Side-chain choices in a minibinder against a putative gamma-glutamylcyclotransferase

The target was a putative gamma-glutamylcyclotransferase from Pseudomonadota, and the chain used may represent just one domain of it.

Target sequence: MGPEFEQDGKHVFVYGSLMYLPVWGQVVKGVYPCLNAVAKGYQRHAVPGETYPAMVADPGAQVQGLVWLNVLPEDVKNLDAFEGPEYERREIEVVLNTSGETLKAETYIWLNPGVLTDELWSVSGFEAEGMQAFLNKHVGNWNSTGQRK

The starting design was a minibinder of 83 residues: SESEERDRRLLPKFRKRFRELARENGVEDPEEIEELWQEWLRLYALQKPGDIPLITDEMRFLHIANVVLRHWKERKEREEEEQ

The site had two neighbouring parts. Target Met19, Tyr20, Leu21 and Pro22 formed a largely hydrophobic patch at the start of a helix. Beside it, a target loop running from Val28 to Pro33 led into a strand at Cys34, Leu35 and Asn36, offering both nonpolar side chains and exposed backbone. The binder faced this surface with its second and third helices and the loop between them.

Each step made one substitution in the incumbent, the best design up to that point. Binding was never measured, and all structures and outcomes here are computed predictions.

The first step, Asp51→Pro in the binder's loop, left the modelled interface about as good as before. The aspartate had only grazed target Asn36, while the proline formed a backbone hydrogen bond with it. That bond brought no net advantage, and the starting design remained the incumbent.

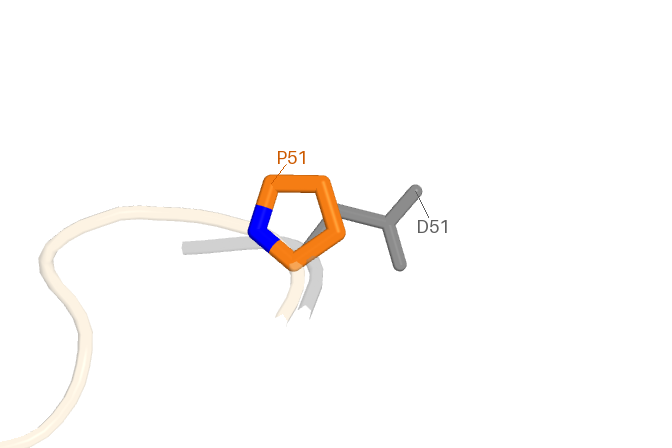
Asp51→Pro, with the old side chain in gray and the new in orange; target residues, blue in close-ups, are too distant to appear here. Throughout, dashed lines are the polar contacts of just the one model drawn; a bond that most other predictions lack is treated as absent in the text.

Met59→Phe, in the binder's third helix, was predicted to weaken binding. Methionine had rested against target Pro22, but with phenylalanine the binder could not be placed reliably. A rigid ring may have fitted poorly where a flexible chain could adapt, and methionine stayed.

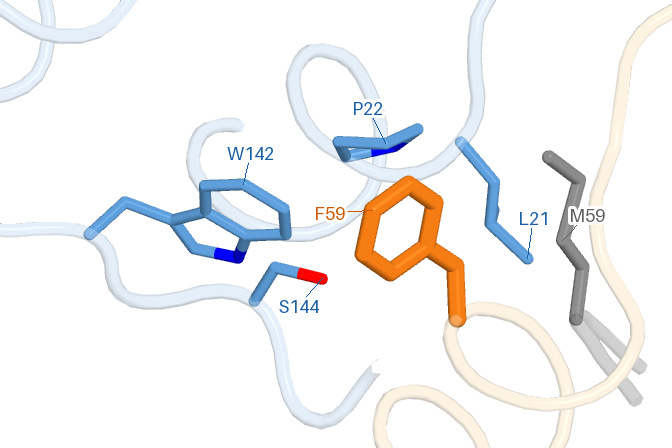
Met59→Phe, with target Leu21, Pro22, Trp142 and Ser144.

At the same position, Met59→Tyr was also expected to hurt and was set aside. Again, a defined contact with target Pro22 gave way to an uncertain binding mode. Adding a hydroxyl did not rescue the ring, which suggested that aromatic bulk was the shared problem.

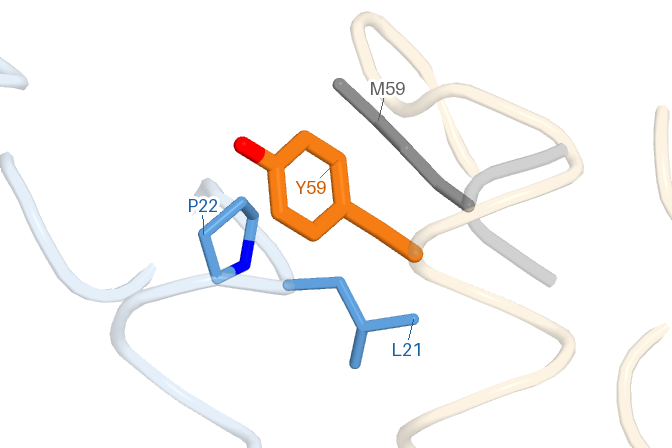
Met59→Tyr beside target Leu21 and Pro22.

One helical turn along, His63→Val made the modelled interface deteriorate sharply. Histidine had lain against target Leu21, and the valine variant had no dependable placement. Valine is shorter, lacks histidine's polar groups and is less suited to a helix, any of which might have contributed. Histidine was retained.

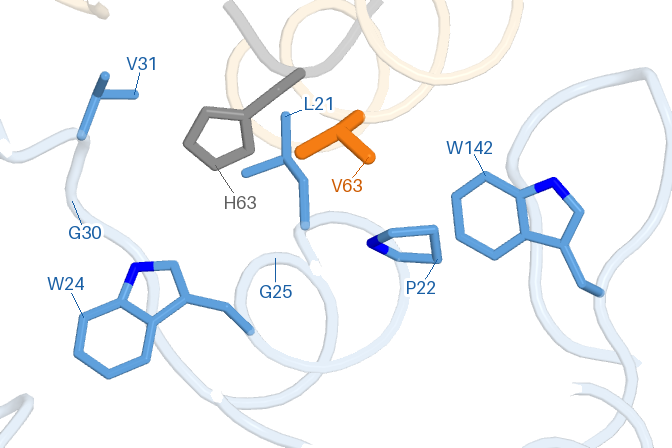
His63→Val among target residues including Leu21, Pro22, Trp24 and Val31.

Back in the binder's loop, Gly50→Ser was expected to enhance affinity. Glycine had made no consistent contact, whereas serine brushed target Cys34. The binder also shifted, bringing its Gln47 against target Tyr32. Since serine allows fewer backbone conformations than glycine, the benefit may have come from shaping the loop more than from its own light contact. This variant became the incumbent.

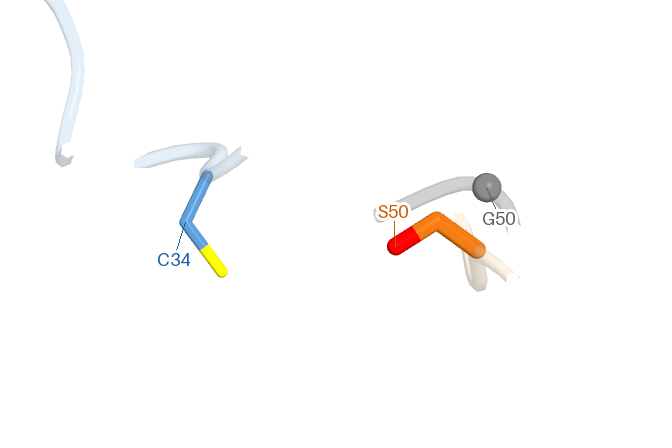
Gly50→Ser next to target Cys34.

With Gln47→Asn, in the binder's second helix, the modelled interface deteriorated. Both amides lay against target Val31 and Tyr32, but only glutamine made a hydrogen bond to the backbone of Tyr32. Binder Leu43 also lost its contact with target Val31. Asparagine, shorter by one methylene, probably lacked the necessary reach, so glutamine was kept.

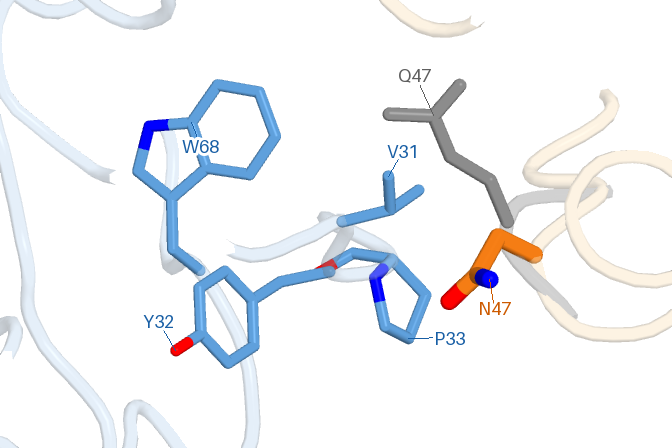
Gln47→Asn, with target Val31, Tyr32, Pro33 and Trp68.

The loop substitution Leu54→Ala was expected to reduce affinity and was not carried forward. Leucine had covered target Met19 and Tyr20, while alanine reached only Tyr20. A new contact between binder Leu46 and target Pro33 apparently did not make up for the lost hydrophobic coverage.

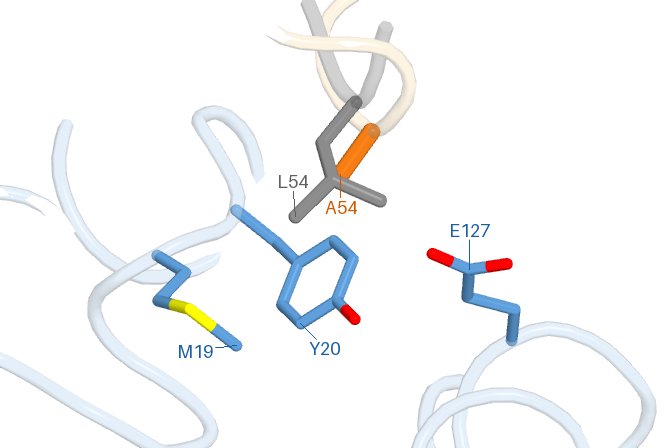
Leu54→Ala, with target Met19, Tyr20 and Glu127.

Next came Arg60→Met in the third helix, which was predicted to weaken binding. Either side chain merely skimmed target Leu21, although binder Gln47 stopped nestling against target Tyr32. The contacts at the substituted position did not explain the result. Arginine stayed.

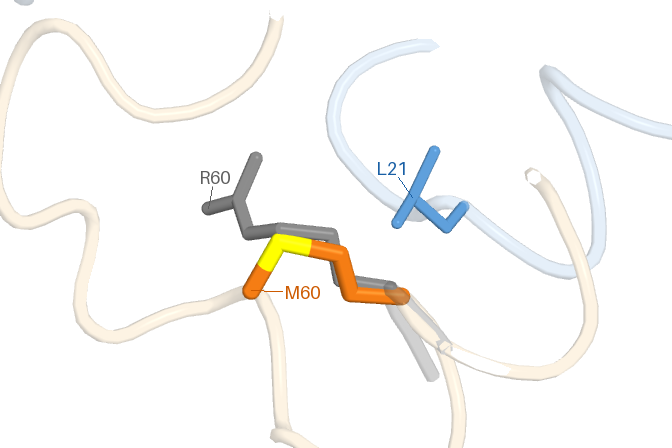
Arg60→Met near target Leu21.

Ile52→Ser, in the loop, was expected to hurt. Isoleucine had fitted against target Cys34, Leu35 and Leu66, whereas serine made only glancing contact with target Asn36 and Leu66. Binder Asp51 gained contact with target Asn36, but binder Gln47 lost its packing with target Tyr32. A small polar group seemed a poor match for this nonpolar surface, and the incumbent stood.

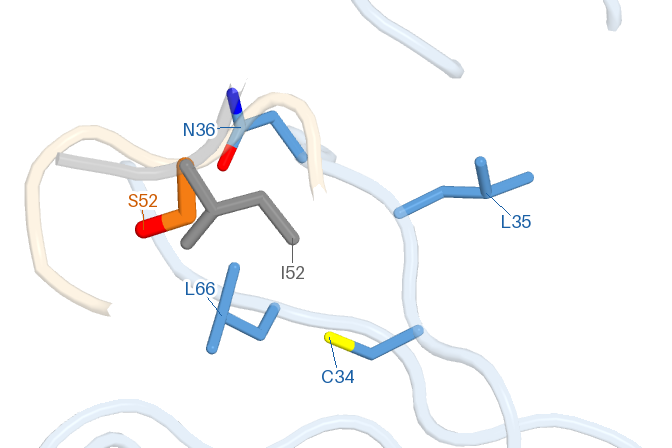
Ile52→Ser, with target Cys34, Leu35, Asn36 and Leu66.

Met59→Phe was then tried again, now alongside Ser50, and was predicted to weaken binding greatly. In this incumbent the methionine leaned on target Leu21, and phenylalanine once more left the binder's position unresolved. It was rejected, reinforcing the inference that the position preferred a slender, flexible side chain.

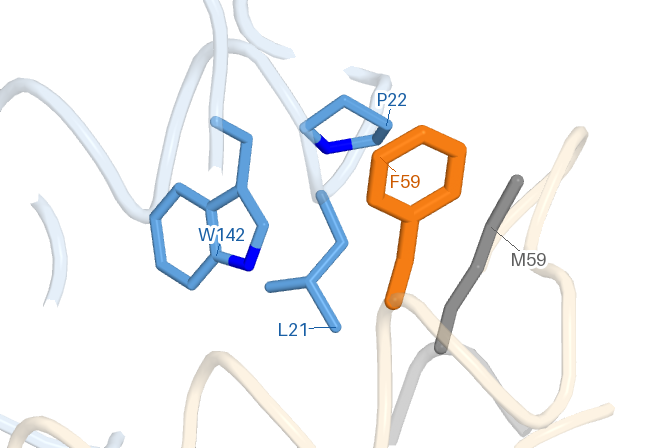
Met59→Phe, with target Leu21, Pro22 and Trp142.

The modelled interface also deteriorated with Ile52→Tyr. In place of isoleucine's contacts with target Cys34, Leu35 and Leu66, tyrosine met target Met19. The binder moved, and its Gln47 no longer lay against target Tyr32. The ring was probably too large for the space isoleucine had filled. With serine and tyrosine both rejected, a medium-sized aliphatic group looked the best fit.

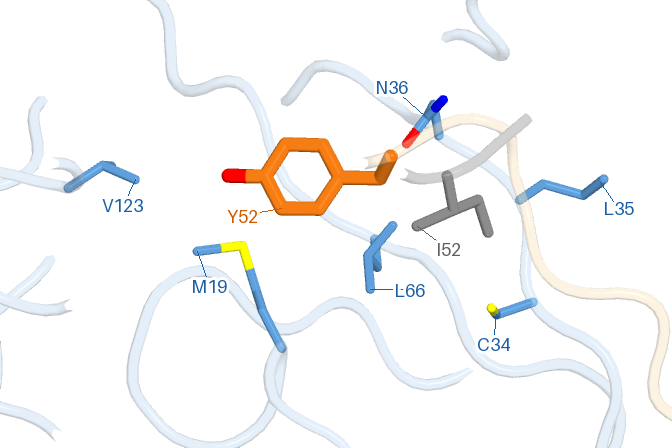
Ile52→Tyr among target residues including Met19, Cys34, Leu35 and Leu66.

Arg60→Glu, a charge reversal on the third helix, was expected to reduce affinity substantially and was discarded. Arginine had only a faint contact with target Leu21, yet glutamate left no trustworthy arrangement of the complex. Because reversing the charge cost more than removing it with methionine, positive charge may have mattered here, either within the binder or through longer-range attraction to the target.

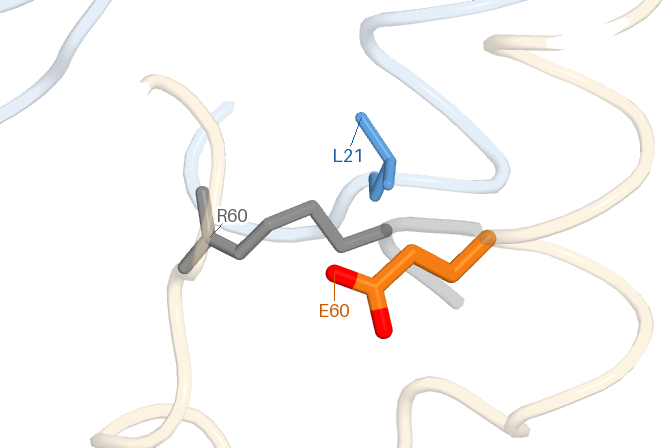
Arg60→Glu near target Leu21.

With Ile55→Val in the loop, the modelled interface improved greatly. Isoleucine had pressed against target Leu21, which the smaller valine scarcely reached, and the binder settled into a different position. Its Pro49 and Asp51 now met target Leu35, and its Asp51 formed a main-chain hydrogen bond with the backbone of target Cys34. In exchange, packing was lost between binder Gln47 and target Tyr32, and between binder Ile52 and target Leu66. Trimming one carbon may have let the loop lie more snugly along the target strand. This became the incumbent, carrying Ser50 and Val55.

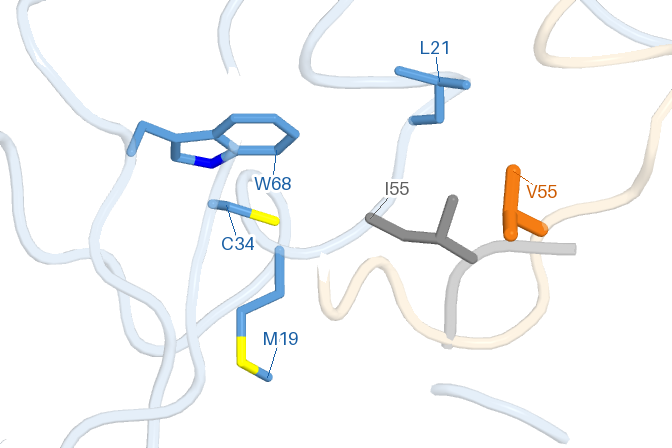
Ile55→Val, with target Met19, Leu21, Cys34 and Trp68.

Pro49→His, earlier in the same loop, was predicted to strengthen binding. Proline had contacted target Leu35 and shared a backbone hydrogen bond with target Cys34, while histidine made no lasting contact of its own. The gains appeared nearby: binder Leu46 and Ser50 both met target Pro33, and binder Gln47 regained a hydrogen bond to the backbone of target Tyr32. Releasing proline's constraint on the backbone plausibly let these neighbours settle. Histidine joined the incumbent.

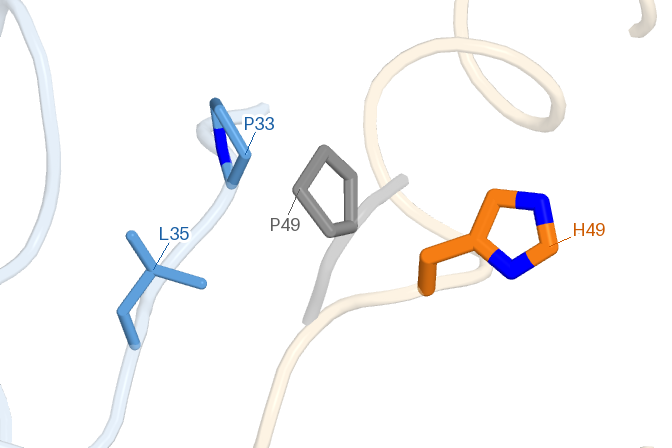
Pro49→His, with target Pro33 and Leu35.

On the third helix, Arg70→Lys was expected to make little difference. Arginine had lain along target Lys29 and hydrogen-bonded to its backbone, whereas lysine simply put one positive charge near another. The contacts looked less favorable and did not explain the even outcome. The incumbent kept its arginine.

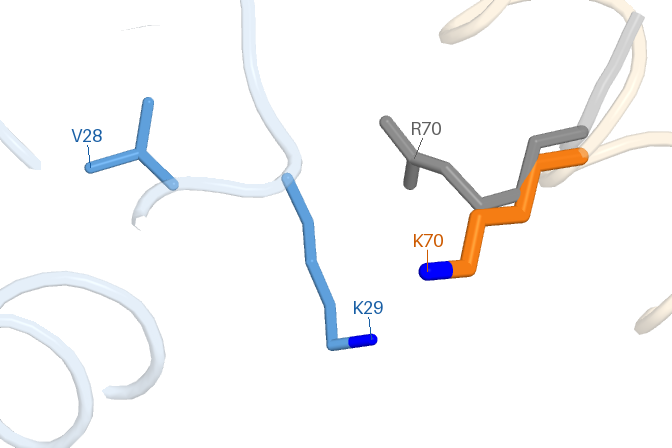
Arg70→Lys beside target Val28 and Lys29.

Val67→Lys, on the same helix, left predicted binding essentially unchanged. Valine had sat against target Lys29, Gly30 and Val31. Lysine contacted target Gly25, Lys29 and Val31 and hydrogen-bonded to the backbone of target Gly25 and Val28, but binder Arg70 lost its bond to target Lys29. Gains and losses may have cancelled, and valine stayed.

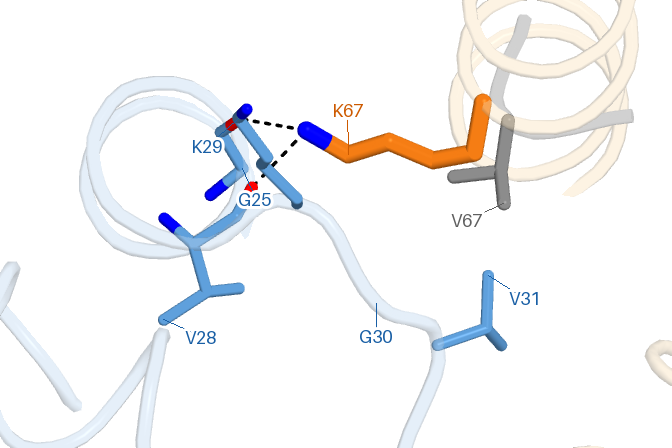
Val67→Lys, with target Gly25, Val28, Lys29, Gly30 and Val31.

The best design overall carried Pro49→His/Gly50→Ser/Ile55→Val. Its interface was predicted with confidence, and it was expected to bind far better than the starting design.

Final sequence: SESEERDRRLLPKFRKRFRELARENGVEDPEEIEELWQEWLRLYALQKHSDIPLVTDEMRFLHIANVVLRHWKERKEREEEEQ

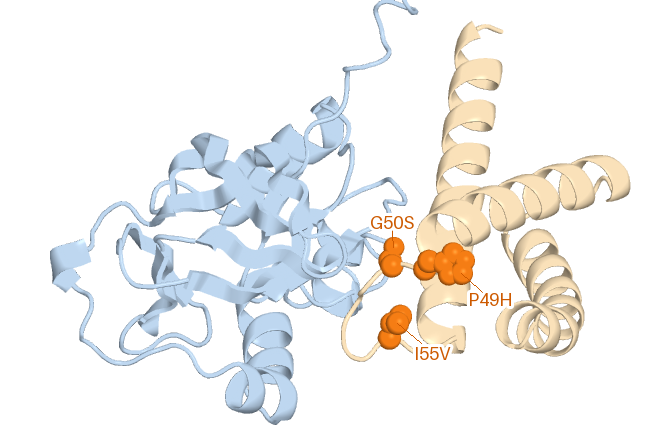
The whole final complex, with the target in pale blue, the binder in pale orange and the side chains from Pro49→His/Gly50→Ser/Ile55→Val as orange spheres.

So what did this target want from a binder? The predictions favored nonpolar cover for its hydrophobic surface. In the best design, binder Ile52 met target Leu21, Cys34 and Trp68, binder Pro53 met target Met19, Tyr20 and Leu66, and binder Leu54 met target Tyr20 and Glu127. Binder Met59 and His63 also closed around target Leu21. Along the target loop, binder Leu43, Ile64 and Val67 gathered around target Val31, while the long polar side chains of binder Gln47 and Arg70 reached the target backbone. Lysine was tolerated at binder position 67 or 70.

The predictions also favored a binder loop that followed the target strand, with its Ser50 and Asp51 hydrogen-bonding to the backbone of target Cys34. That arrangement came with histidine at binder position 49 and the smaller valine at 55, though neither made much contact itself. What they disfavored in the binder was shortening Gln47 or Leu54, putting a small polar or bulky aromatic group at 52, an aromatic ring at 59 or valine at 63, and removing or reversing the positive charge at 60.